# Mutating an antibody Fv against a DUF6148 family protein

Target, a DUF6148 family protein from Arcobacteraceae (possibly one domain of it): MAAWTLAEAKDFLKIWLDCEKSIAQNQAYEINGKSFTKANAAHIRKQVDFWKTEVERLEESQRTGKPSRRGPVMKRVRFLND

Starting Fv: VH: QVQLQQPGTDLVKPGASVKLSCKASGYILNLHFMHWVKQRPGQGLEWIGNIVRLFGYINQNEKFKNKATLTVDKSSSTAYMHLSSLTSEDSAVYYCAIRLHGLLYWGQGTTLTVSS VL: DIVMTQSQKFMSTSVGDRVSVTCKASQNIANDLAWYQQKPGQSPKALIYSASTRASGVPDRFTGSGSGTDFTLTISDVQSEDLTEYFCEQYLSYPYTFGGGTKLEIK

This is the structural model for those sequences.
């Protein structure tokens, strides 16, 4: 079962996209005291891909009127340092 | 099974500030959005905003941007809402809630009374 | 802001009846609608999400229907504990908004 609404999944996607944009410009990105840089690019891309898939899944569930079968597994959604 | 603990009542004077707490226990994820909702008799339920602990990321209802400030304690499972410049219109029950599967699961609420 | 309207503030019914509580959104919210029950002095209790999916432990007599702008919570075989207040909520977009509530009363 999904733990997130579409609006919440979009918030997470936006956060990781902003992070990716910052590191592409050689800037560090800080979230709640944790710093992300180009060294974290692969992890950041994995987070973007995960949340993009979640947003698409939730949007599909809304278009079809069918509940989503798959919810996020908490261990698949982590920061590098978590 | 998430349990949300809020103080039952708080009595304050007009013009003061108050910091309401919401402690989550049981099932805690860094990625849960903690929501705050105001309920006044006859005014219904108003969503104030939410905050996600891990990111410190806040979404806030424009009606409350100059009234409420949402924070979380990084070292505990406690969220806070600071209300400033209190008036009688701020007298209400304030709930915290966590959204799971499209549903809000609510704390017991804190009844705030603002009177002289 | 998306306005959620529950046009009936009070509805009279009897134990054993079938009653329908309506909720109308000011714009299309797809299926991002939840229903809550609130008894006096208590916090709201989760009933229905995604317009029609019952939360765990909610009796089968509660059913949700509708999509887009017009939504209905139907309670079949009303029980005495069901004679309380019901709210809808849209959670498609911020700010999340609630209907004004519908209180079911004994006829």
């Amino acid at each position: 079962m999904a733990a997130w609404t579409l609006a919440e999944a979009k918030d997470f996607l936006k956060i990781w996209l902003d992070c990716e944009k910052s590191i592409a410009q050689n800037q560090a990105y800080e979230i709640n005291g944790k710093s992300f840089t180009k060294a974290n690019a692969a992890h950041i891309r994995k987070q973007v891909d995960f949340w993009k898939t979640e947003v698409e899944r939730l949007e599909e569930s809304q278009r079809t009127g069918k509940p989503s079968r798959r919810g996020p597994v908490m261990k698949r959604v982590r920061f590098l340092n978590d | 099974q998430v349990q949300l603990q809020q103080p039952g009542t708080d009595l304050v004077k007009p013009g003061a500030s108050v910091k309401l707490s919401c402690k989550a226990s049981g099932y805690i994820l860094n990625l849960h959005f903690m929501h705050w909702v105001k309920q006044r008799p006859g005014q219904g339920l108003e969503w104030i905003g939410n905050i996600v602990r891990l990111f410190g990321y806040i979404n806030q209802n424009e009606k409350f941007k100059n009234k409420a400030t949402l924070t979380v304690d990084k070292s505990s499972s406690t969220a806070y809402m600071h209300l400033s410049s209190l008036t009688s219109e701020d007298s209400a029950v304030y709930y915290c809630a966590i959204r799971l599967h499209g549903l809000l699961y609510w704390g017991q609420g804190t009844t705030l009374t603002v009177s002289s | 802001d998306i306005v959620m309207t529950q046009s009936q503030k009070f509805m009279s019914t009897s134990v054993g009846d079938r009653v329908s509580v309506t909720c109308k959104a000011s714009q299309n919210i797809a299926n991002d609608l939840a229903w809550y029950q609130q008894k006096p002095g208590q916090s709201p209790k989760a009933l229905i999400y995604s317009a029609s999916t019952r939360a765990s432990g909610v009796p089968d007599r509660f059913t949700g229907s509708g999509s887009g702008t017009d939504f209905t919570l139907t309670i079949s075989d009303v029980q005495s504990e069901d004679l309380t207040e019901y709210f809808c909520e849209q959670y498609l977009s911020y700010p999340y908004t609630f209907g004004g509530g519908t209180k079911l009363e004994i006829k």

The site centred on a target helix carrying A7, E8, D11, F12, I15 and W16. It extended to the N-terminal residues, to I31 and N32, and to Q62 and F79. Binder residues are always labelled heavy or light, unlabelled residues are the target's, and numbering is sequential along each chain.

All structures and binding effects here were computed rather than measured. Each variant was built on and compared with the reference, the best design up to that point.

## 1. Heavy F55->D

Heavy F55, in CDR-H2, packed against F12, I15, W16, I31 and F79. The aspartate variant was predicted to bind far less strongly and was dropped. It had no reliable pose, probably because this hydrophobic patch could not accommodate a charge.

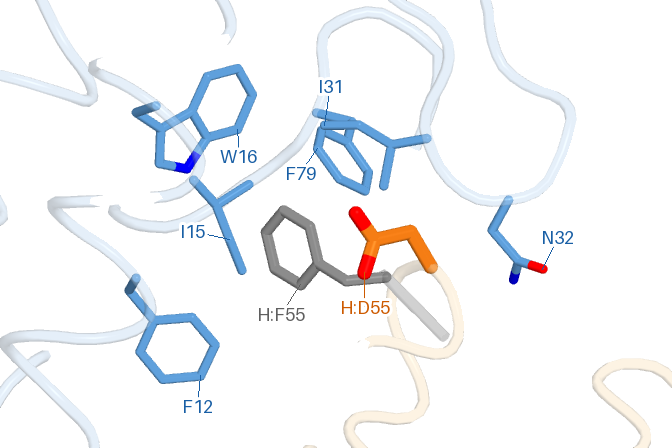
Heavy F55->D overlaid on the earlier pose near F12, I15 and W16, with the old side chain gray, the new one orange and target residues blue. These views use one predicted model apiece and draw its polar contacts as dashes; the text counts only contacts that most of the models share.

## 2. Heavy H101->N

Heavy H101, in CDR-H3, lay against M1 and A3. The mutation strengthened the predicted interaction and became the reference. The asparagine only grazed M1, A2 and A3, while light Y49 reached M1 and light Y96 replaced heavy H35 in hydrogen bonding to E8. A smaller residue may have let its neighbours settle better.

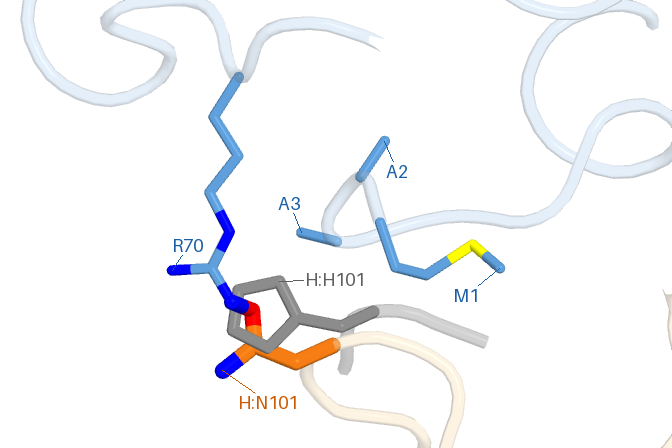
Heavy H101->N beside M1, A2 and A3.

## 3. Heavy I28->T

Heavy I28, in CDR-H1, had no steady target contact. Bearing threonine, the binder had about the same predicted affinity, so the reference stood. A new backbone hydrogen bond to R76 apparently added little.

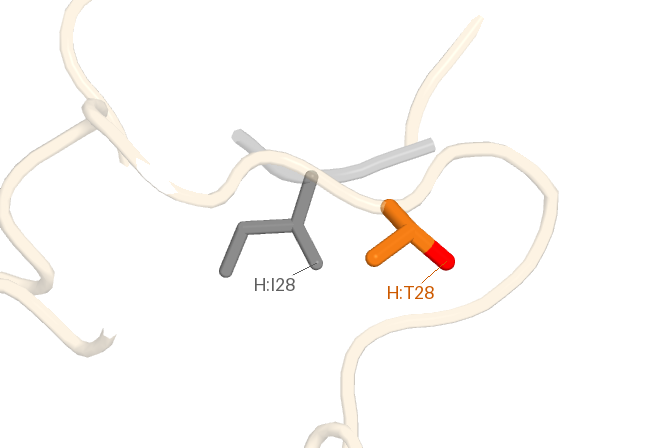
Heavy I28->T, with no target residue near enough to draw.

## 4. Heavy I28->T and light L92->Y

Heavy I28 lacked a steady partner, and light L92, in CDR-L3, packed against Q62. The pair raised predicted affinity, and both were kept. The threonine made no steady contact, the tyrosine stayed on Q62, and heavy N101 gained a backbone hydrogen bond with A2. Since the threonine alone had been neutral, the tyrosine was the likelier cause, perhaps by offering Q62 a broader face.

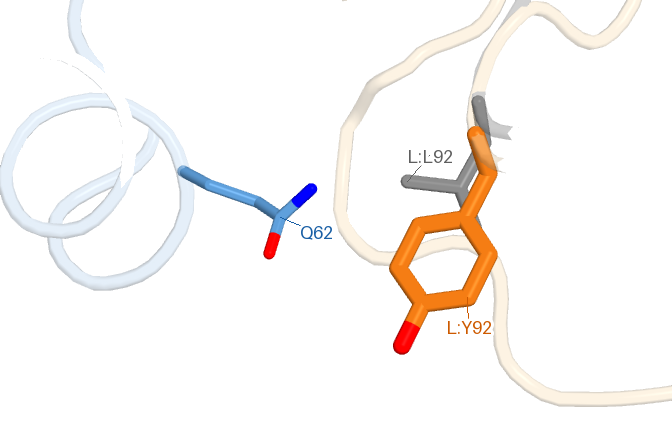
Light L92->Y beside Q62.

## 5. Heavy F33->E and heavy N101->G

Heavy F33, in CDR-H1, packed against E8 and F12, while heavy N101 touched M1 and hydrogen bonded to A2. With both mutations in, predicted affinity fell sharply, and they were discarded. No dependable pose emerged. Glutamate might have been repelled by E8 and D11, and glycine might have loosened CDR-H3, but the effects could not be separated.

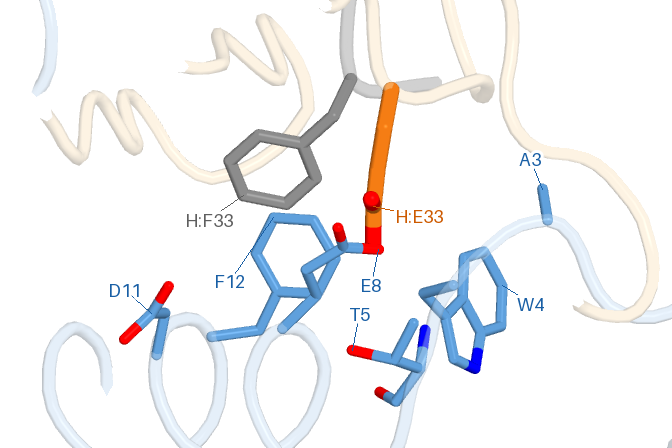
Heavy F33->E overlaid on the earlier pose near E8, D11 and F12.

## 6. Heavy L54->G

Heavy L54, in CDR-H2, made a backbone hydrogen bond to N32. The glycine variant was predicted to bind less strongly and was set aside. The pose shifted and the position lost steady contact, suggesting that a side chain helped hold this backbone in place.

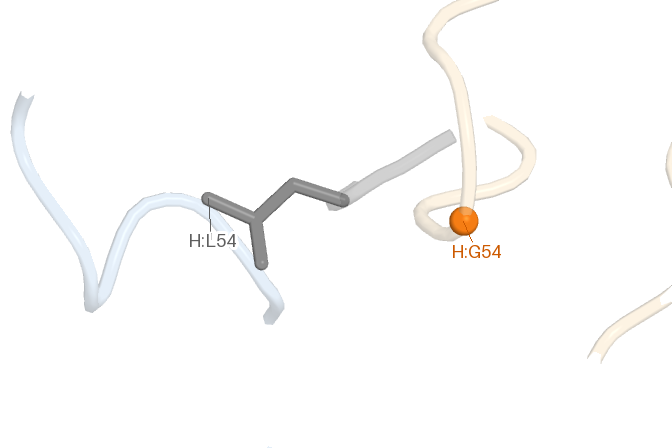
Heavy L54->G, with the old binder overlaid on the new pose and no target residue near enough to draw.

## 7. Light N31->H

Light N31, in CDR-L1, rested on G65. Histidine strengthened the modelled interaction and was carried forward. It hydrogen bonded to the backbone of Q62 and packed against T64 and G65. A polar ring plausibly suited this helix end, where backbone carbonyls tend to be free.

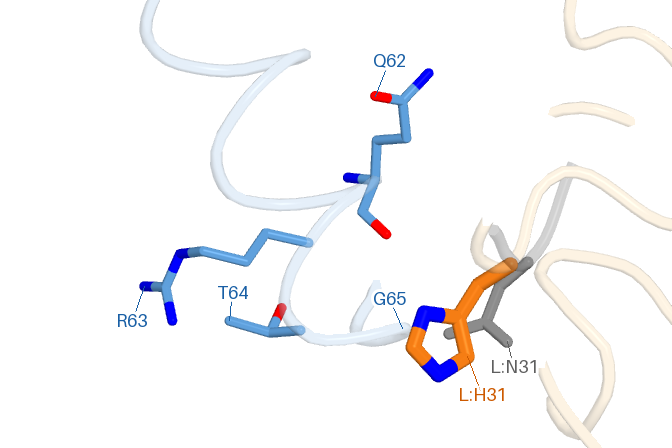
Light N31->H beside Q62, R63, T64 and G65.

## 8. Light A30->G and light H31->N

Light A30 packed against Q62, and light H31 engaged Q62, T64 and G65. Carrying both mutations, the binder was predicted to bind less strongly, so the reference stayed. The glycine had no steady contact, and the asparagine reached only G65, hydrogen bonding to its backbone. Undoing variant 7 could have explained the loss, leaving the glycine's share unknown.

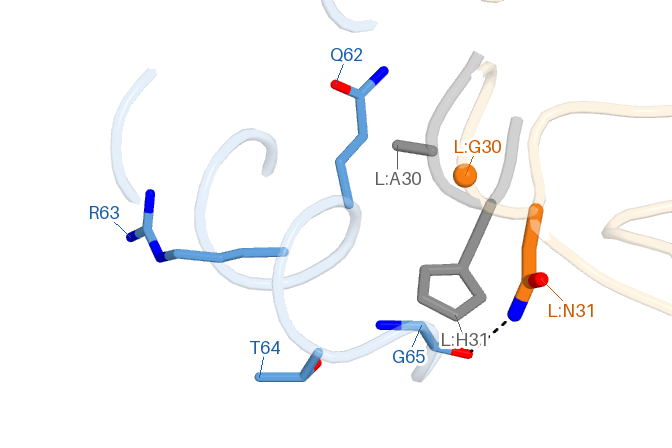
Light A30->G and light H31->N near Q62, T64 and G65.

## 9. Heavy L31->A and light H31->N

Heavy L31, in CDR-H1, packed against W4, M74 and V77, while light H31 spanned Q62, T64 and G65. The pair lowered predicted affinity greatly and was not kept. The alanine merely brushed W4 and V77, and the asparagine retained only G65. The drop exceeded that of variant 8, which shared the reversion, hinting that the leucine's hydrophobic bulk mattered too.

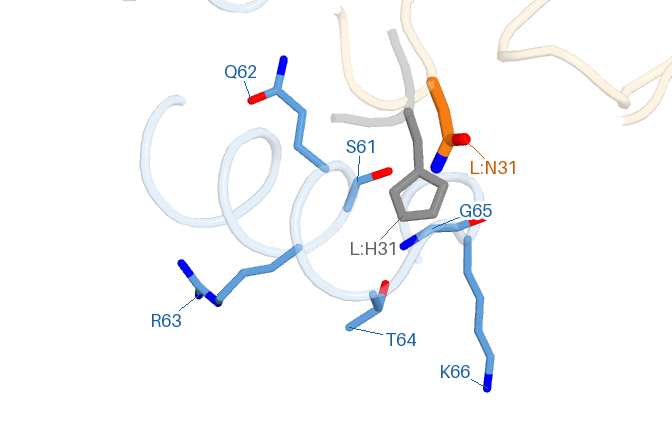
Light H31->N near Q62, T64 and G65.

## 10. Heavy L54->Y

In the current reference, heavy L54 packed against L80. With tyrosine there, predicted affinity rose, giving a new reference. It packed against K34 and F79 and made backbone hydrogen bonds to N32 and K34, while heavy F55 regained I31. The larger side chain probably steadied CDR-H2 against the target strand, consistent with the loss seen for glycine.

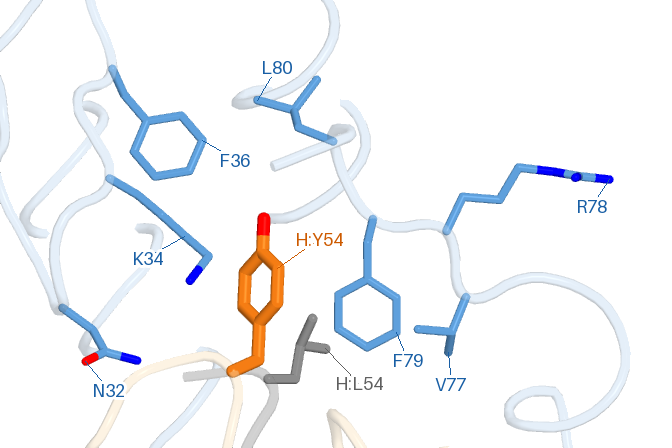
Heavy L54->Y among N32, K34, F79 and L80.

## 11. Heavy Y54->A and light Y92->L

Heavy Y54 engaged N32, K34 and F79, and light Y92 lay against Q62. This variant was predicted to bind far less strongly and was dropped. The alanine kept N32 and F79 but lost K34, and the leucine only skimmed A7 and Q62. Both mutations removed rings associated with earlier gains, so both may have contributed.

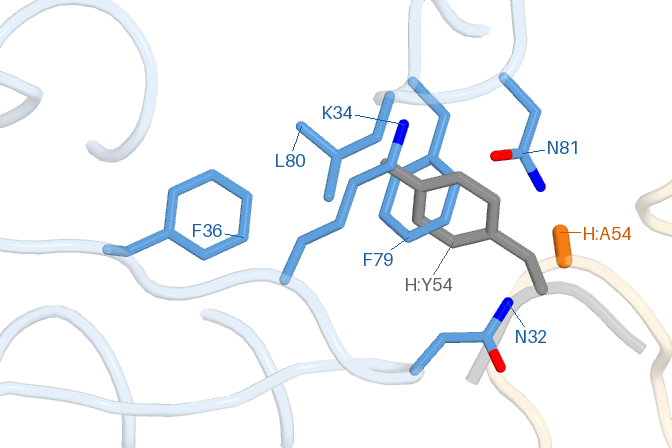
Heavy Y54->A near N32, K34 and F79.

## 12. Light S50->E

Light S50, in CDR-L2, made only glancing contact with G65. Glutamate left the predicted interaction about the same and was not adopted. It hydrogen bonded to S68, but heavy N50 lost its bond to E8 and heavy L31 came off F12. Gains and losses may have cancelled.

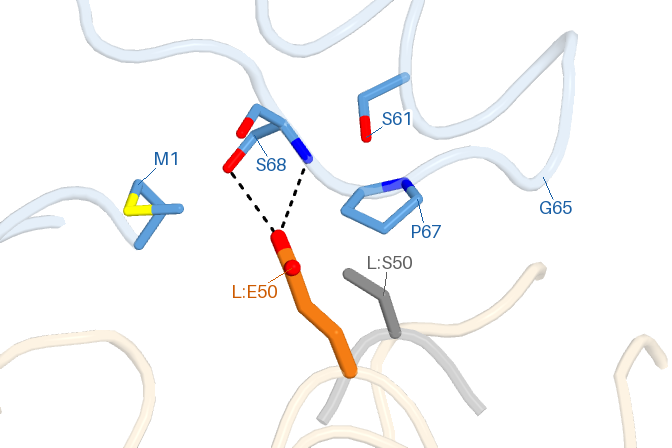
Light S50->E near G65, P67 and S68.

## 13. Heavy Y57->G

Heavy Y57, in CDR-H2, packed against D11 and I15. Bearing glycine, the binder was expected to bind less strongly, and the reference was retained. The position lost steady contact, and heavy Y54 came away from K34. The ring had probably both covered the helix and supported its own loop.

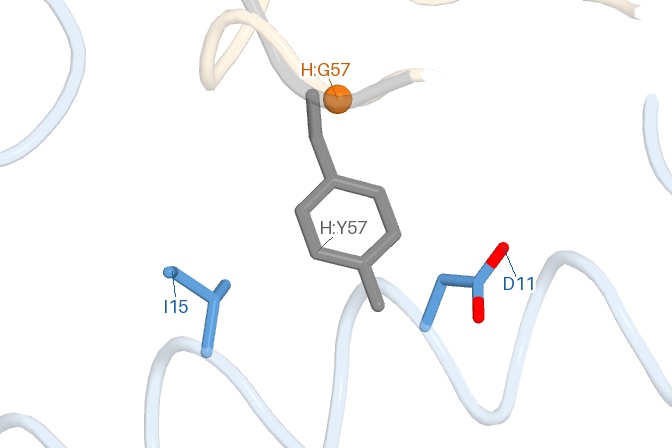
Heavy Y57->G beside D11 and I15.

## 14. Light Y94->W

Light Y94, in CDR-L3, packed against A7 and hydrogen bonded to D11. Tryptophan lowered predicted affinity and was discarded. It packed against A7 and E8 but made no bond to D11, and heavy N50 lost its bond to E8. The tyrosine hydroxyl seemed to suit this acidic face better than extra bulk did.

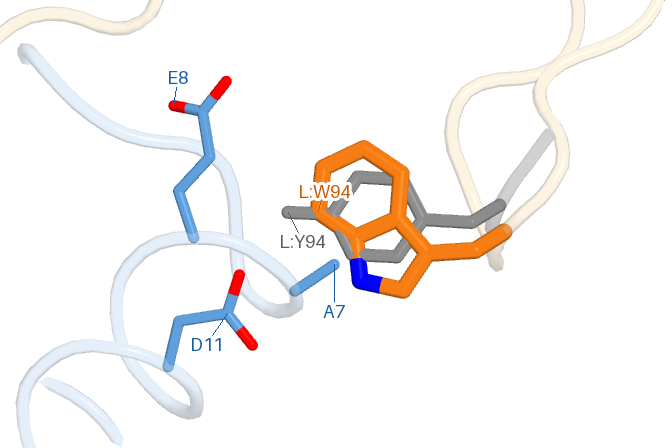
Light Y94->W beside A7, E8 and D11.

## 15. Heavy F55->H

Heavy F55 sat against F12, I15, W16 and I31. With histidine in its place, predicted affinity fell steeply, so phenylalanine stayed. The histidine packed against I15 and Y29 and hydrogen bonded to Y29, while heavy Y54 lost its backbone bonds to N32 and K34. As with aspartate, polarity appeared to fit this patch poorly, even in a ring.

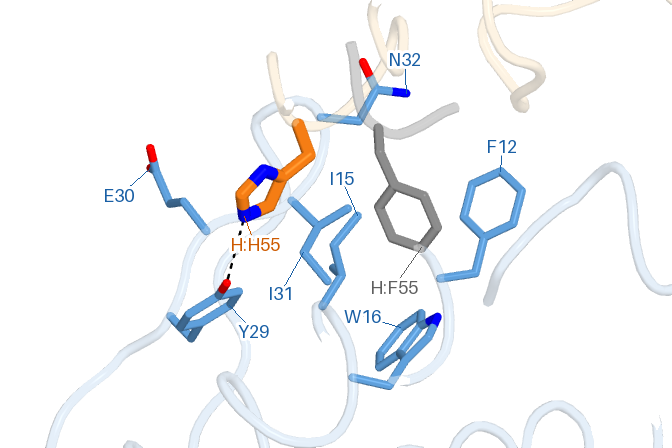
Heavy F55->H near F12, I15, W16 and Y29.

## 16. Heavy F33->W and light D32->Q

Heavy F33 packed against E8 and F12, and light D32, in CDR-L1, touched and hydrogen bonded to Q62. The variant was predicted to bind more strongly and became the reference. The tryptophan added D11 to its packing, the glutamine lay on Q62 without the hydrogen bond, and light S50 bonded to the backbone of G65. Wider coverage of the helix may have helped, but neither mutation was tried alone.

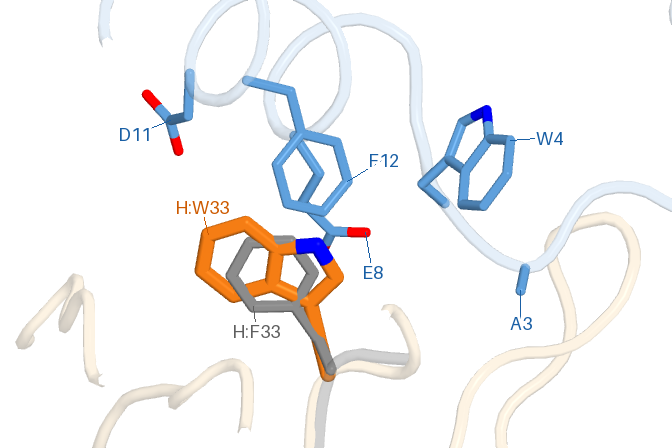
Heavy F33->W beside E8, D11 and F12.

## 17. Heavy Y57->L

Heavy Y57 still packed against D11 and I15. Leucine greatly weakened the predicted interaction and was not kept. The Fv took a different pose, with the leucine against C19 and S22. Together with the glycine result, this suggested that the position needed tyrosine's shape or hydroxyl, and that hydrophobicity alone was insufficient.

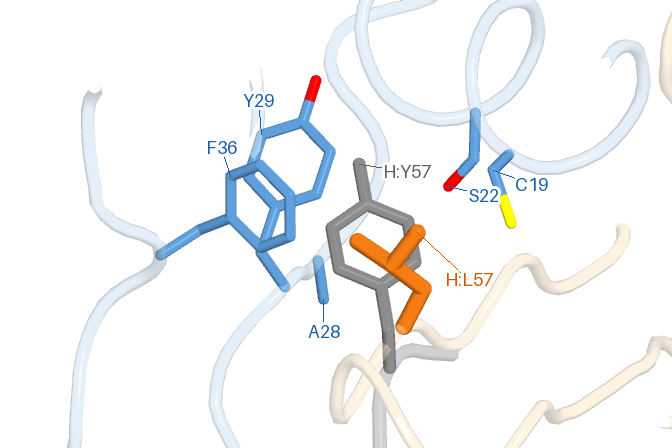
Heavy Y57->L near C19 and S22, with the old binder overlaid on the new pose.

## Final design and the target's preferences

Variant 16 was the best overall, with a confidently modelled interface and far stronger predicted binding than the start. It carried heavy I28->T, F33->W, L54->Y and H101->N, and light N31->H, D32->Q and L92->Y.

Final Fv: VH: QVQLQQPGTDLVKPGASVKLSCKASGYTLNLHWMHWVKQRPGQGLEWIGNIVRYFGYINQNEKFKNKATLTVDKSSSTAYMHLSSLTSEDSAVYYCAIRLNGLLYWGQGTTLTVSS VL: DIVMTQSQKFMSTSVGDRVSVTCKASQNIAHQLAWYQQKPGQSPKALIYSASTRASGVPDRFTGSGSGTDFTLTISDVQSEDLTEYFCEQYYSYPYTFGGGTKLEIK

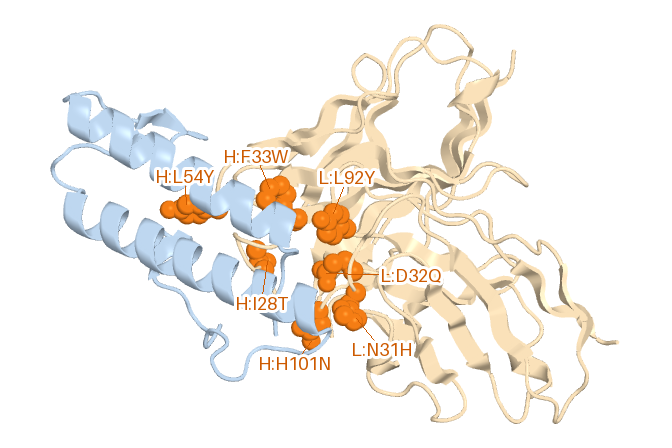
The final complex, with the target pale blue, the binder pale orange and side chains that differ from the start as orange spheres.

The predictions favored an aromatic CDR-H2: heavy F55 on the hydrophobic patch around F12, I15 and W16, heavy Y54 against K34 and F79, and heavy Y57 over D11 and I15. On the acidic helix face, they favored light Y94 hydrogen bonding to D11. Light H31 suited the backbone from Q62 to G65, and heavy N101 suited the N-terminus. Support for heavy L31, heavy W33, light Q32 and light Y92 was less direct, coming from paired mutations.

They disfavored charged or polar residues at heavy 55, small ones at heavy 54, glycine or leucine at heavy 57, and tryptophan at light 94. An acid at heavy 33 was also suspect. Extra hydrogen bonds at the rim, from heavy 28 or light 50, brought no clear predicted gain.